A binder at this site must cover exposed aromatic and aliphatic side chains while satisfying the charged and polar groups that lie among them, since burying a carboxylate or an amide without a partner is costly. The surface, made of helices and adjoining loops, belongs to an HTH luxR-type domain-containing protein from Sphingomonadales, and the binder is a nanobody.

Target sequence: MHQNALNVEPHLTFREHQILELVAVGCSAKQIAIEINIAPRTVERHIENVRLKLNARNRAHLITQAMHLGLLVIETPSPDEPTLFELK

Starting nanobody: ELQLVESGGGLVQAGGSLTVSCAASGRTSRIRDMGWSRQAPGKERELVAGIFRYGSTRYADTVKGRFTISRDNAKNTLYLQMNSLKPEDTAMYYCAAFVPGLSDSPFNYWGQGTQVTVSG

Predicted complex (target, then binder):
């Protein structure tokens, strides 16, 4: 069980968390902007806000901090697993 | 046309548990993320839980540790398991979905809601 040992206030908004997940799976700000259909500058602003909230030095450190604090748990998609919300 | 239909609301005693469900139908392939919001009488609507495309989750501080969001991909159904319920959890609970658009809001589709009332 991970404790929030750093006692940082990881109060991410839902939009910030949405973008953080996409950063963690390797999406660029441009790819994220396309994926969720908002301006790239808005994506960059959210990423910077997350970096500051997590006291991270850069984007790589941001991901490490998010995992360490328990903010981010990513399920790995499987080729055999049905995707949520696809209609056949 | 995307439709979100909530069910499972009801009256429960403080300390009890309840699961609410949301069935998604229609153009569900466009949904990227889902979540739950609630609105208590006289209060603003607040987001309480989200589940994102790659499986990560986020909870509002007021429900963290007590509520669990999950999904059933095969059934296009979203769940919110609510444990250790308190009277202040009394609210209309709305299913929410995010479909890409020109919005800063993390969710832009909503269901009609299901009422959860916690007595005691």
């Amino acid at each position: 069980m991970h404790q929030n040992a750093l006692n940082v206030e990881p109060h991410l908004t839902f939009r910030e968390h949405q973008i953080l997940e996409l950063v963690a799976v390797g999406c660029s700000a441009k790819q994220i902007a396309i994926e969720i259909n908002i301006a790239p500058r808005t994506v960059e602003r959210h990423i910077e806000n997350v970096r500051l909230k997590l006291n991270a030095r850069n984007r790589a450190h941001l991901i490490t901090q998010a995992m360490h604090l328990g903010l981010l748990v990513i399920e790995t998609p499987s080729p055999d697993e049905p995707t949520l919300f696809e209609l056949k | 046309e995307l439709q979100l239909v909530e069910s499972g609301g009801g009256l429960v005693q403080a300390g009890g548990s309840l699961t609410v469900s949301c069935a998604a139908s229609g153009r569900t392939s466009r949904i990227r993320d889902m979540g739950w919001s609630r609105q208590a009488p006289g209060k603003e609507r607040e987001l309480v839980a989200g589940i994102f495309r790659y499986g990560s989750t986020r909870y509002a501080d007021t429900v963290k540790g007590r509520f669990t969001i999950s999904r059933d991909n095969a059934k296009n159904t979203l769940y919110l398991q609510m444990n250790s319920l308190k009277p202040e959890d009394t609210a209309m609970y709305y299913c929410a979905a995010f479909v890409p658009g020109l919005s800063d809001s993390p969710f832009n589709y909503w269901g009609q809601g299901t009422q959860v009332t916690v007595s005691g």

Residues are numbered sequentially along each chain, not by an antibody scheme. Every gain, loss and unchanged result below is a computed estimate, as is every structure, and none is a measurement.

At the start, the binder's CDR2 loop gathers around target Glu21 and reaches target Phe14 and His17. CDR1 meets target Gln18 and Glu35, while CDR3 touches target Phe14, Arg15, Gln18 and Ile36.

## Step 1: position 106

With leucine in place of Pro106 in CDR3, the binder scores about level with the start. Proline rests against target Phe14 and Arg15, and leucine extends this contact to Gln18. The pose shifts, however, and binder Ser103 and Ser105 lose their backbone hydrogen bonds to target Arg15. The gains and losses may cancel, and the start remains the running best.

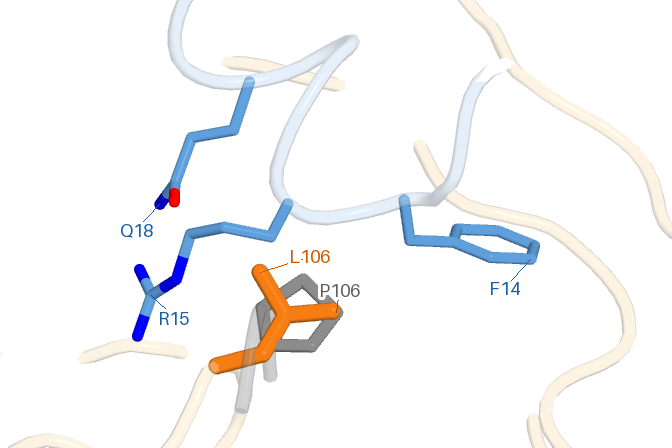
Leucine (orange) in place of binder Pro106 (gray), with target Phe14, Arg15 and Gln18 (blue). The close-ups each come from a single predicted structure, whose polar contacts are dashed; the text follows the consensus of the predictions, so the two can differ.

## Step 2: position 56

Isoleucine in place of Ser56 in CDR2 scores far below the running best. The serine hydrogen-bonds to target His17 and Glu21, engaging the glutamate through both side chain and backbone. The variant has no reliable placement on the target, plausibly because a branched hydrocarbon crowds the carboxylate and offers it no hydroxyl.

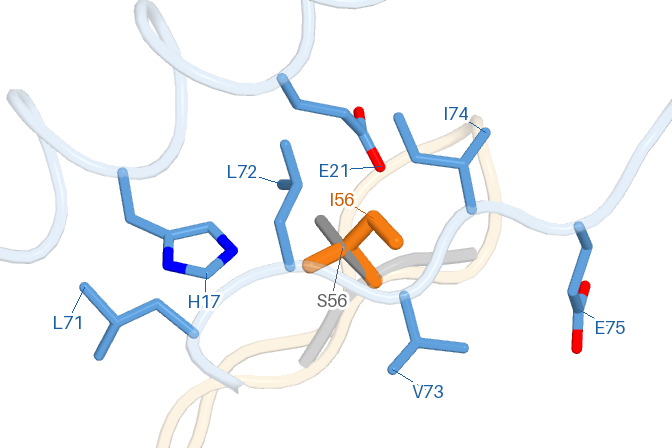
Isoleucine in place of binder Ser56, laid onto the earlier pose near target His17, Glu21 and Val73.

## Step 3: positions 58 and 106

Isoleucine in place of Arg58 in CDR2, together with threonine in place of Pro106, is predicted to bind better. Isoleucine gives up the arginine's hydrogen bond to the backbone of target Leu12 but still lies against target Phe14 and His17. Threonine keeps only the Phe14 contact of the proline, while binder Asp33 and Phe52 also come to touch that ring. This step alone cannot divide the credit, and both changes enter the running best.

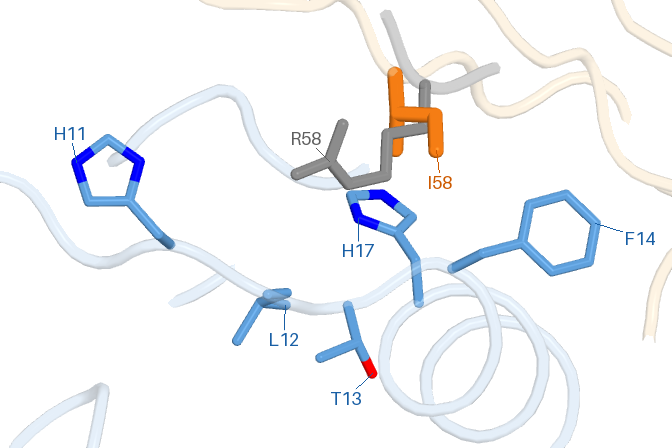
Isoleucine in place of binder Arg58, beside target Leu12, Phe14 and His17.

## Step 4: position 106

Leucine in place of Thr106 scores above the running best and is carried forward. Where threonine touches only target Phe14, leucine also reaches Arg15 and Gln18, so its longer nonpolar side chain probably covers this part of the helix more fully. The new design differs from the neutral variant of step 1 only by binder Ile58, which indicates that isoleucine improves on arginine there when Leu106 is present.

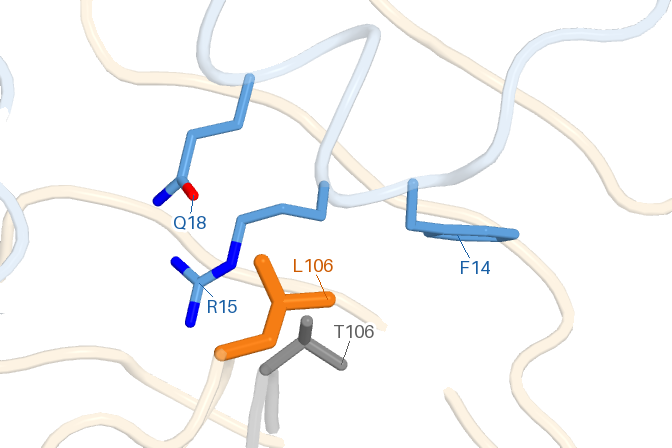
Leucine in place of binder Thr106, with target Phe14, Arg15 and Gln18.

## Step 5: position 55

With serine in place of Gly55 in CDR2, the nanobody is predicted to bind more weakly. The backbone hydrogen bond to target Glu21 survives and serine adds a bond to target Glu75, although binder Arg71 loses touch with target Leu84. The extra bond may be outweighed by the cost of fitting any side chain into a turn suited to glycine.

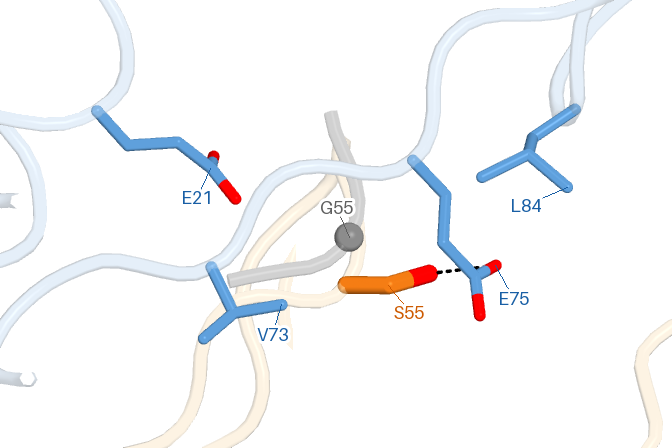
Serine in place of binder Gly55, near target Glu21, Glu75 and Leu84.

## Step 6: position 33

Threonine in place of Asp33 in CDR1 scores far below the running best. Both residues hydrogen-bond to target Gln18, and threonine adds contact with target Phe14 while removing a negative charge near target Glu21. Elsewhere, the losses include the bond from binder Ser56 to target His17 and the contact of binder Leu106 with Gln18. The local exchange looks favorable, and the contacts do not explain so large a drop.

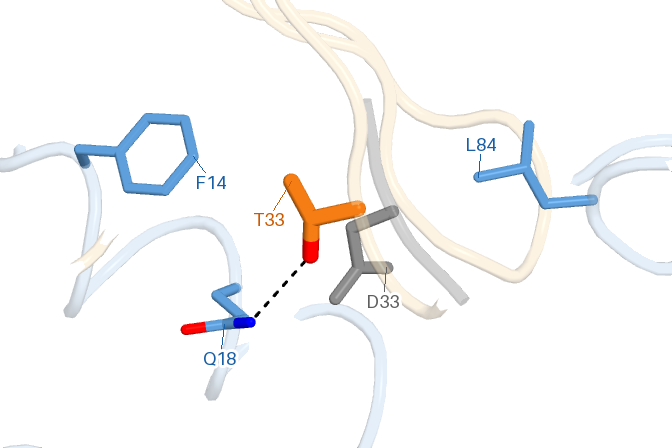
Threonine in place of binder Asp33, with target Phe14, Gln18 and Leu84.

## Step 7: position 57

The variant with leucine in place of Thr57 in CDR2 is predicted to bind worse. Threonine only grazes target His17 and Leu71, and leucine only His17, so direct contacts offer little explanation. One possibility is that the beta-branched threonine helps hold the neighboring backbone in shape.

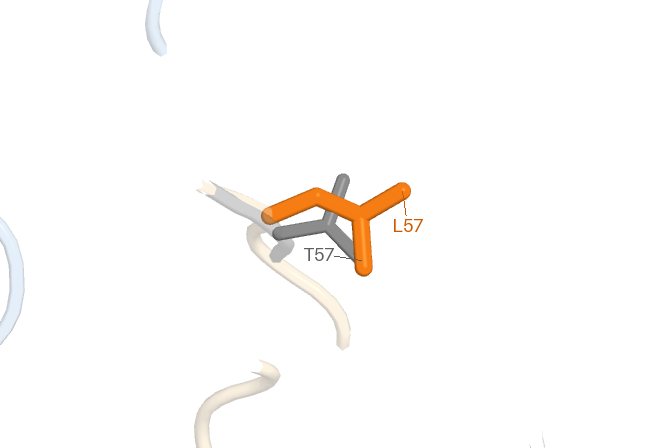
Leucine in place of binder Thr57, with no target residue close enough to be drawn.

## Step 8: position 56

Arginine in place of Ser56 scores far below the running best. A positive charge might seem a natural partner for target Glu21, yet the serine's bonds to Glu21 and His17 give way to a complex that cannot be modelled with confidence. Taken with the isoleucine result, this suggests that the position needs a small side chain and that opposite charge cannot make up for bulk.

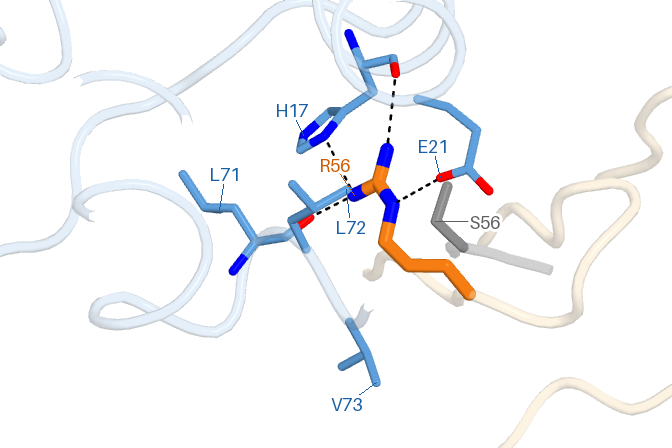
Arginine in place of binder Ser56, near target His17, Glu21 and Val73.

## Step 9: position 54

With leucine in place of Tyr54 in CDR2, the design is predicted to bind far more weakly. Tyrosine spans target Glu21, Leu22 and Val25 on the helix and Ile74 and later residues of the loop, while its backbone bonds to Glu21 and Glu75. Leucine retains only the packing against Glu21 and Val25. The pose shifts, and binder Gly55 also loses its bond to Glu21. The broad ring appears to brace CDR2 between two parts of the target.

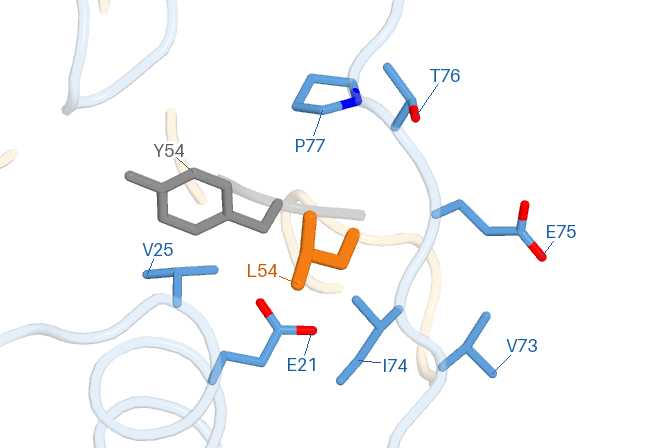
Leucine in place of binder Tyr54, among target Glu21, Val25, Ile74 and Glu75.

## Step 10: position 59

Phenylalanine in place of Tyr59 in CDR2 leaves predicted binding essentially unchanged. Either ring merely brushes target Phe14, so the hydroxyl seems to contribute little. The running best keeps its tyrosine.

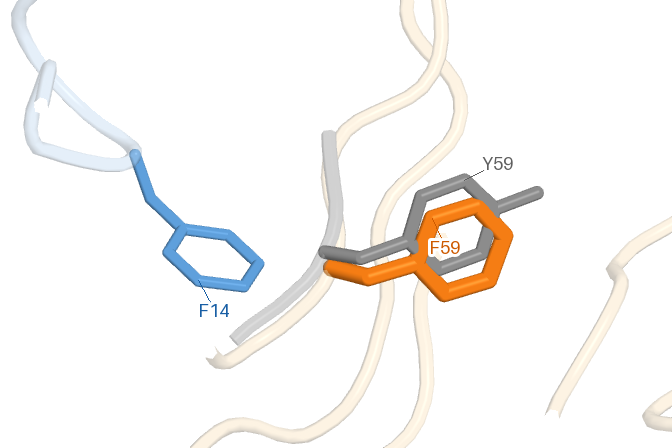
Phenylalanine in place of binder Tyr59, beside target Phe14.

## Step 11: positions 98 and 105

Tyrosines in place of Phe98 and Ser105, both in CDR3, score far below the running best. Binder Tyr98 keeps the contact with target Ile36 and adds hydrogen bonds to its backbone and to target Arg15. Position 105 hardly reaches Arg15 before or after. Meanwhile, binder framework residues Leu47 and Asp61 let go of target Phe14 and His11, respectively. The new bonds may come at the expense of fit elsewhere, but neither change can be blamed alone.

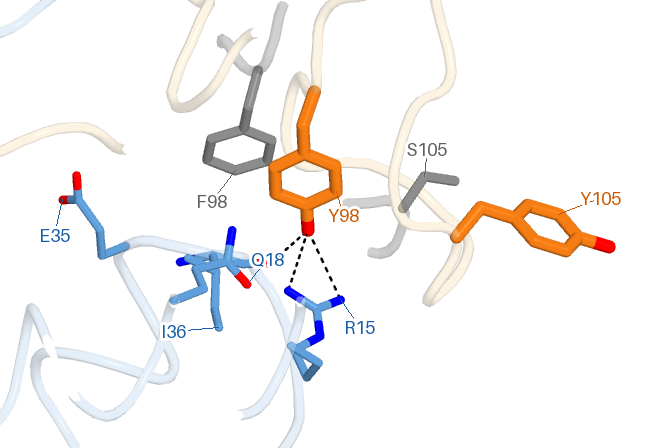
Tyrosines in place of binder Phe98 and Ser105, with target Arg15, Gln18, Glu35 and Ile36.

## Step 12: position 58

With histidine in place of Ile58, the nanobody is predicted to bind more tightly and becomes the running best. Histidine preserves the packing against target Phe14 and His17, extends it to Thr13, and hydrogen-bonds to His17. Binder Ser56 trades its own bond to His17 for one to the backbone of target Val73, and binder Arg32 regains a salt bridge with target Glu35. A flat ring with polar nitrogens probably suits this partly aromatic, partly polar patch better than plain hydrocarbon does.

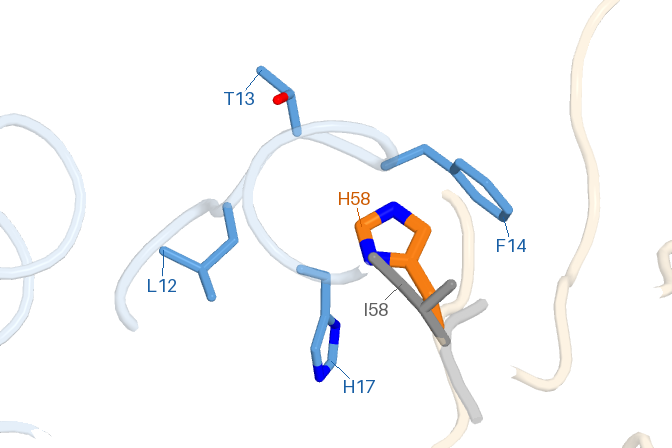
Histidine in place of binder Ile58, with target Thr13, Phe14 and His17.

## Step 13: positions 31 and 52

Leucine in place of Ile31 in CDR1, combined with arginine in place of Phe52 in CDR2, scores far below the running best. No dependable pose emerges. Binder Ile31 has no lasting contact with the target, whereas Phe52 sits among target Phe14, His17, Gln18 and Glu21. Loss of that central ring is the likelier cause, though the two changes are not tested apart.

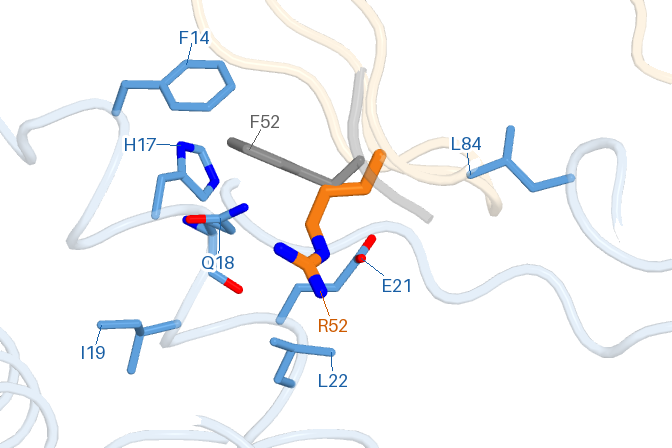
Arginine in place of binder Phe52, laid onto the earlier pose among target Phe14, His17, Gln18 and Glu21.

## Step 14: position 33

The design with tyrosine in place of Asp33 is predicted to bind far worse. Aspartate hydrogen-bonds to target Gln18, while the tyrosine variant finds no convincing position on the target. The ring may be too large for the space, but the much smaller threonine also fares badly, so size is unlikely to be the only requirement.

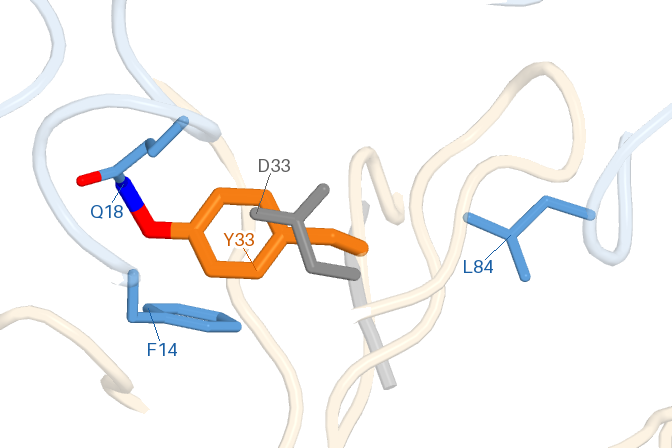
Tyrosine in place of binder Asp33, near target Phe14, Gln18 and Leu84.

## Step 15: positions 29 and 55

Tryptophan in place of Ser29 in CDR1 and isoleucine in place of Gly55 together score far below the running best. Binder Ser29 only skims target Glu86, whereas Gly55 bonds through its backbone to target Glu21. The variant's pose is too uncertain to assign contacts. Crowding at position 55 would agree with the serine result, although the tryptophan may contribute.

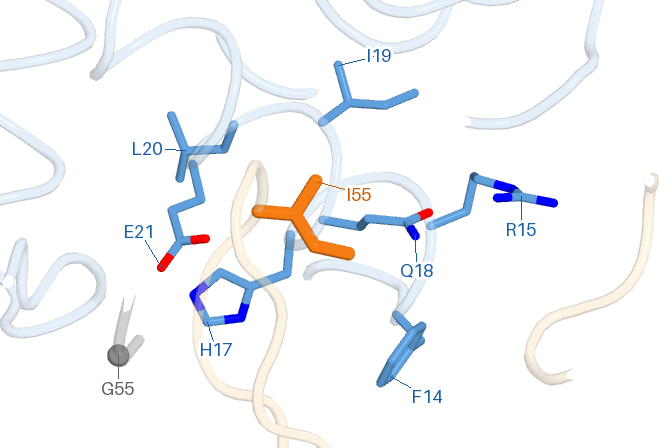
Isoleucine in place of binder Gly55, laid onto the earlier pose with target His17, Gln18 and Glu21.

## Step 16: positions 100 and 101

With glutamate in place of Pro100 and valine in place of Gly101, both in CDR3, the nanobody is predicted to bind far more weakly. Proline leans on target Glu35, but glutamate makes no persistent contact. Valine gains a backbone hydrogen bond to target Asn37, while binder His58 loses its packing against target His17. Repulsion from Glu35 or an altered loop shape could be responsible, and the paired changes leave this open.

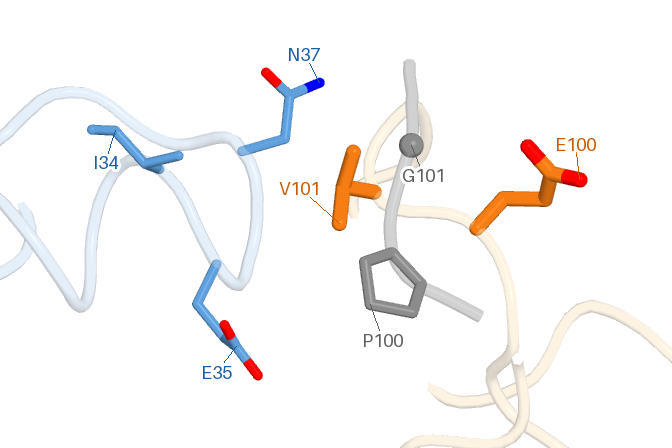
Glutamate in place of binder Pro100 and valine in place of Gly101, near target Ile34, Glu35 and Asn37.

## The resulting design

The overall best is the design from step 12, which scores far above the start. It carries histidine in place of Arg58 and leucine in place of Pro106.

Final nanobody: ELQLVESGGGLVQAGGSLTVSCAASGRTSRIRDMGWSRQAPGKERELVAGIFRYGSTHYADTVKGRFTISRDNAKNTLYLQMNSLKPEDTAMYYCAAFVPGLSDSLFNYWGQGTQVTVSG

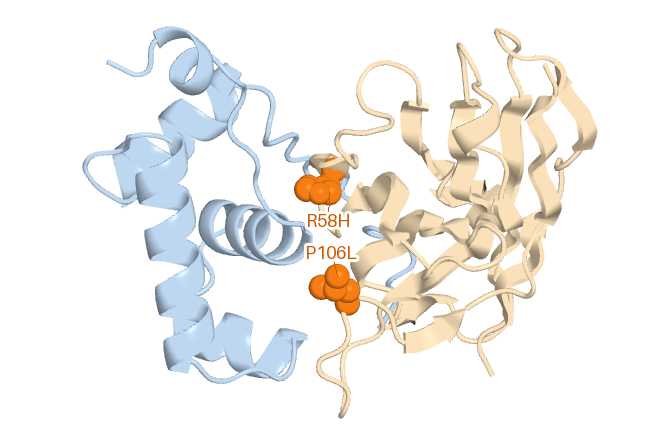
The whole final complex, with the target pale blue, the binder pale orange and the side chains that differ from the start as orange spheres.

The predictions favor a binder whose CDR2 surrounds target Glu21 with backbone hydrogen bonds from positions 53 to 56. Within that loop they favor glycine at 55, a small hydroxyl-bearing serine at 56 and tyrosine at 54, bridging the target's helix and loop. Binder Phe52 appears to supply the central aromatic surface, though it is changed only as part of a pair.

Around target Phe14, the preferred binder side chains are histidine at 58, which both packs and hydrogen-bonds, and, in this setting, nonpolar leucine at 106. Aspartate is favored at binder position 33, facing target Gln18, as is threonine at 57, for reasons the contacts leave unclear. Binder Arg32 and Arg53 pair with target Glu35 in the final model, but neither is varied.

The predictions argue against adding bulk at binder positions 55 and 56, shrinking the ring at 54, or making the paired CDR3 changes tried at 98 and 105 and at 100 and 101. Several variants gain a hydrogen bond and still score lower, so a new polar contact seems useful here only when the surrounding fit is preserved.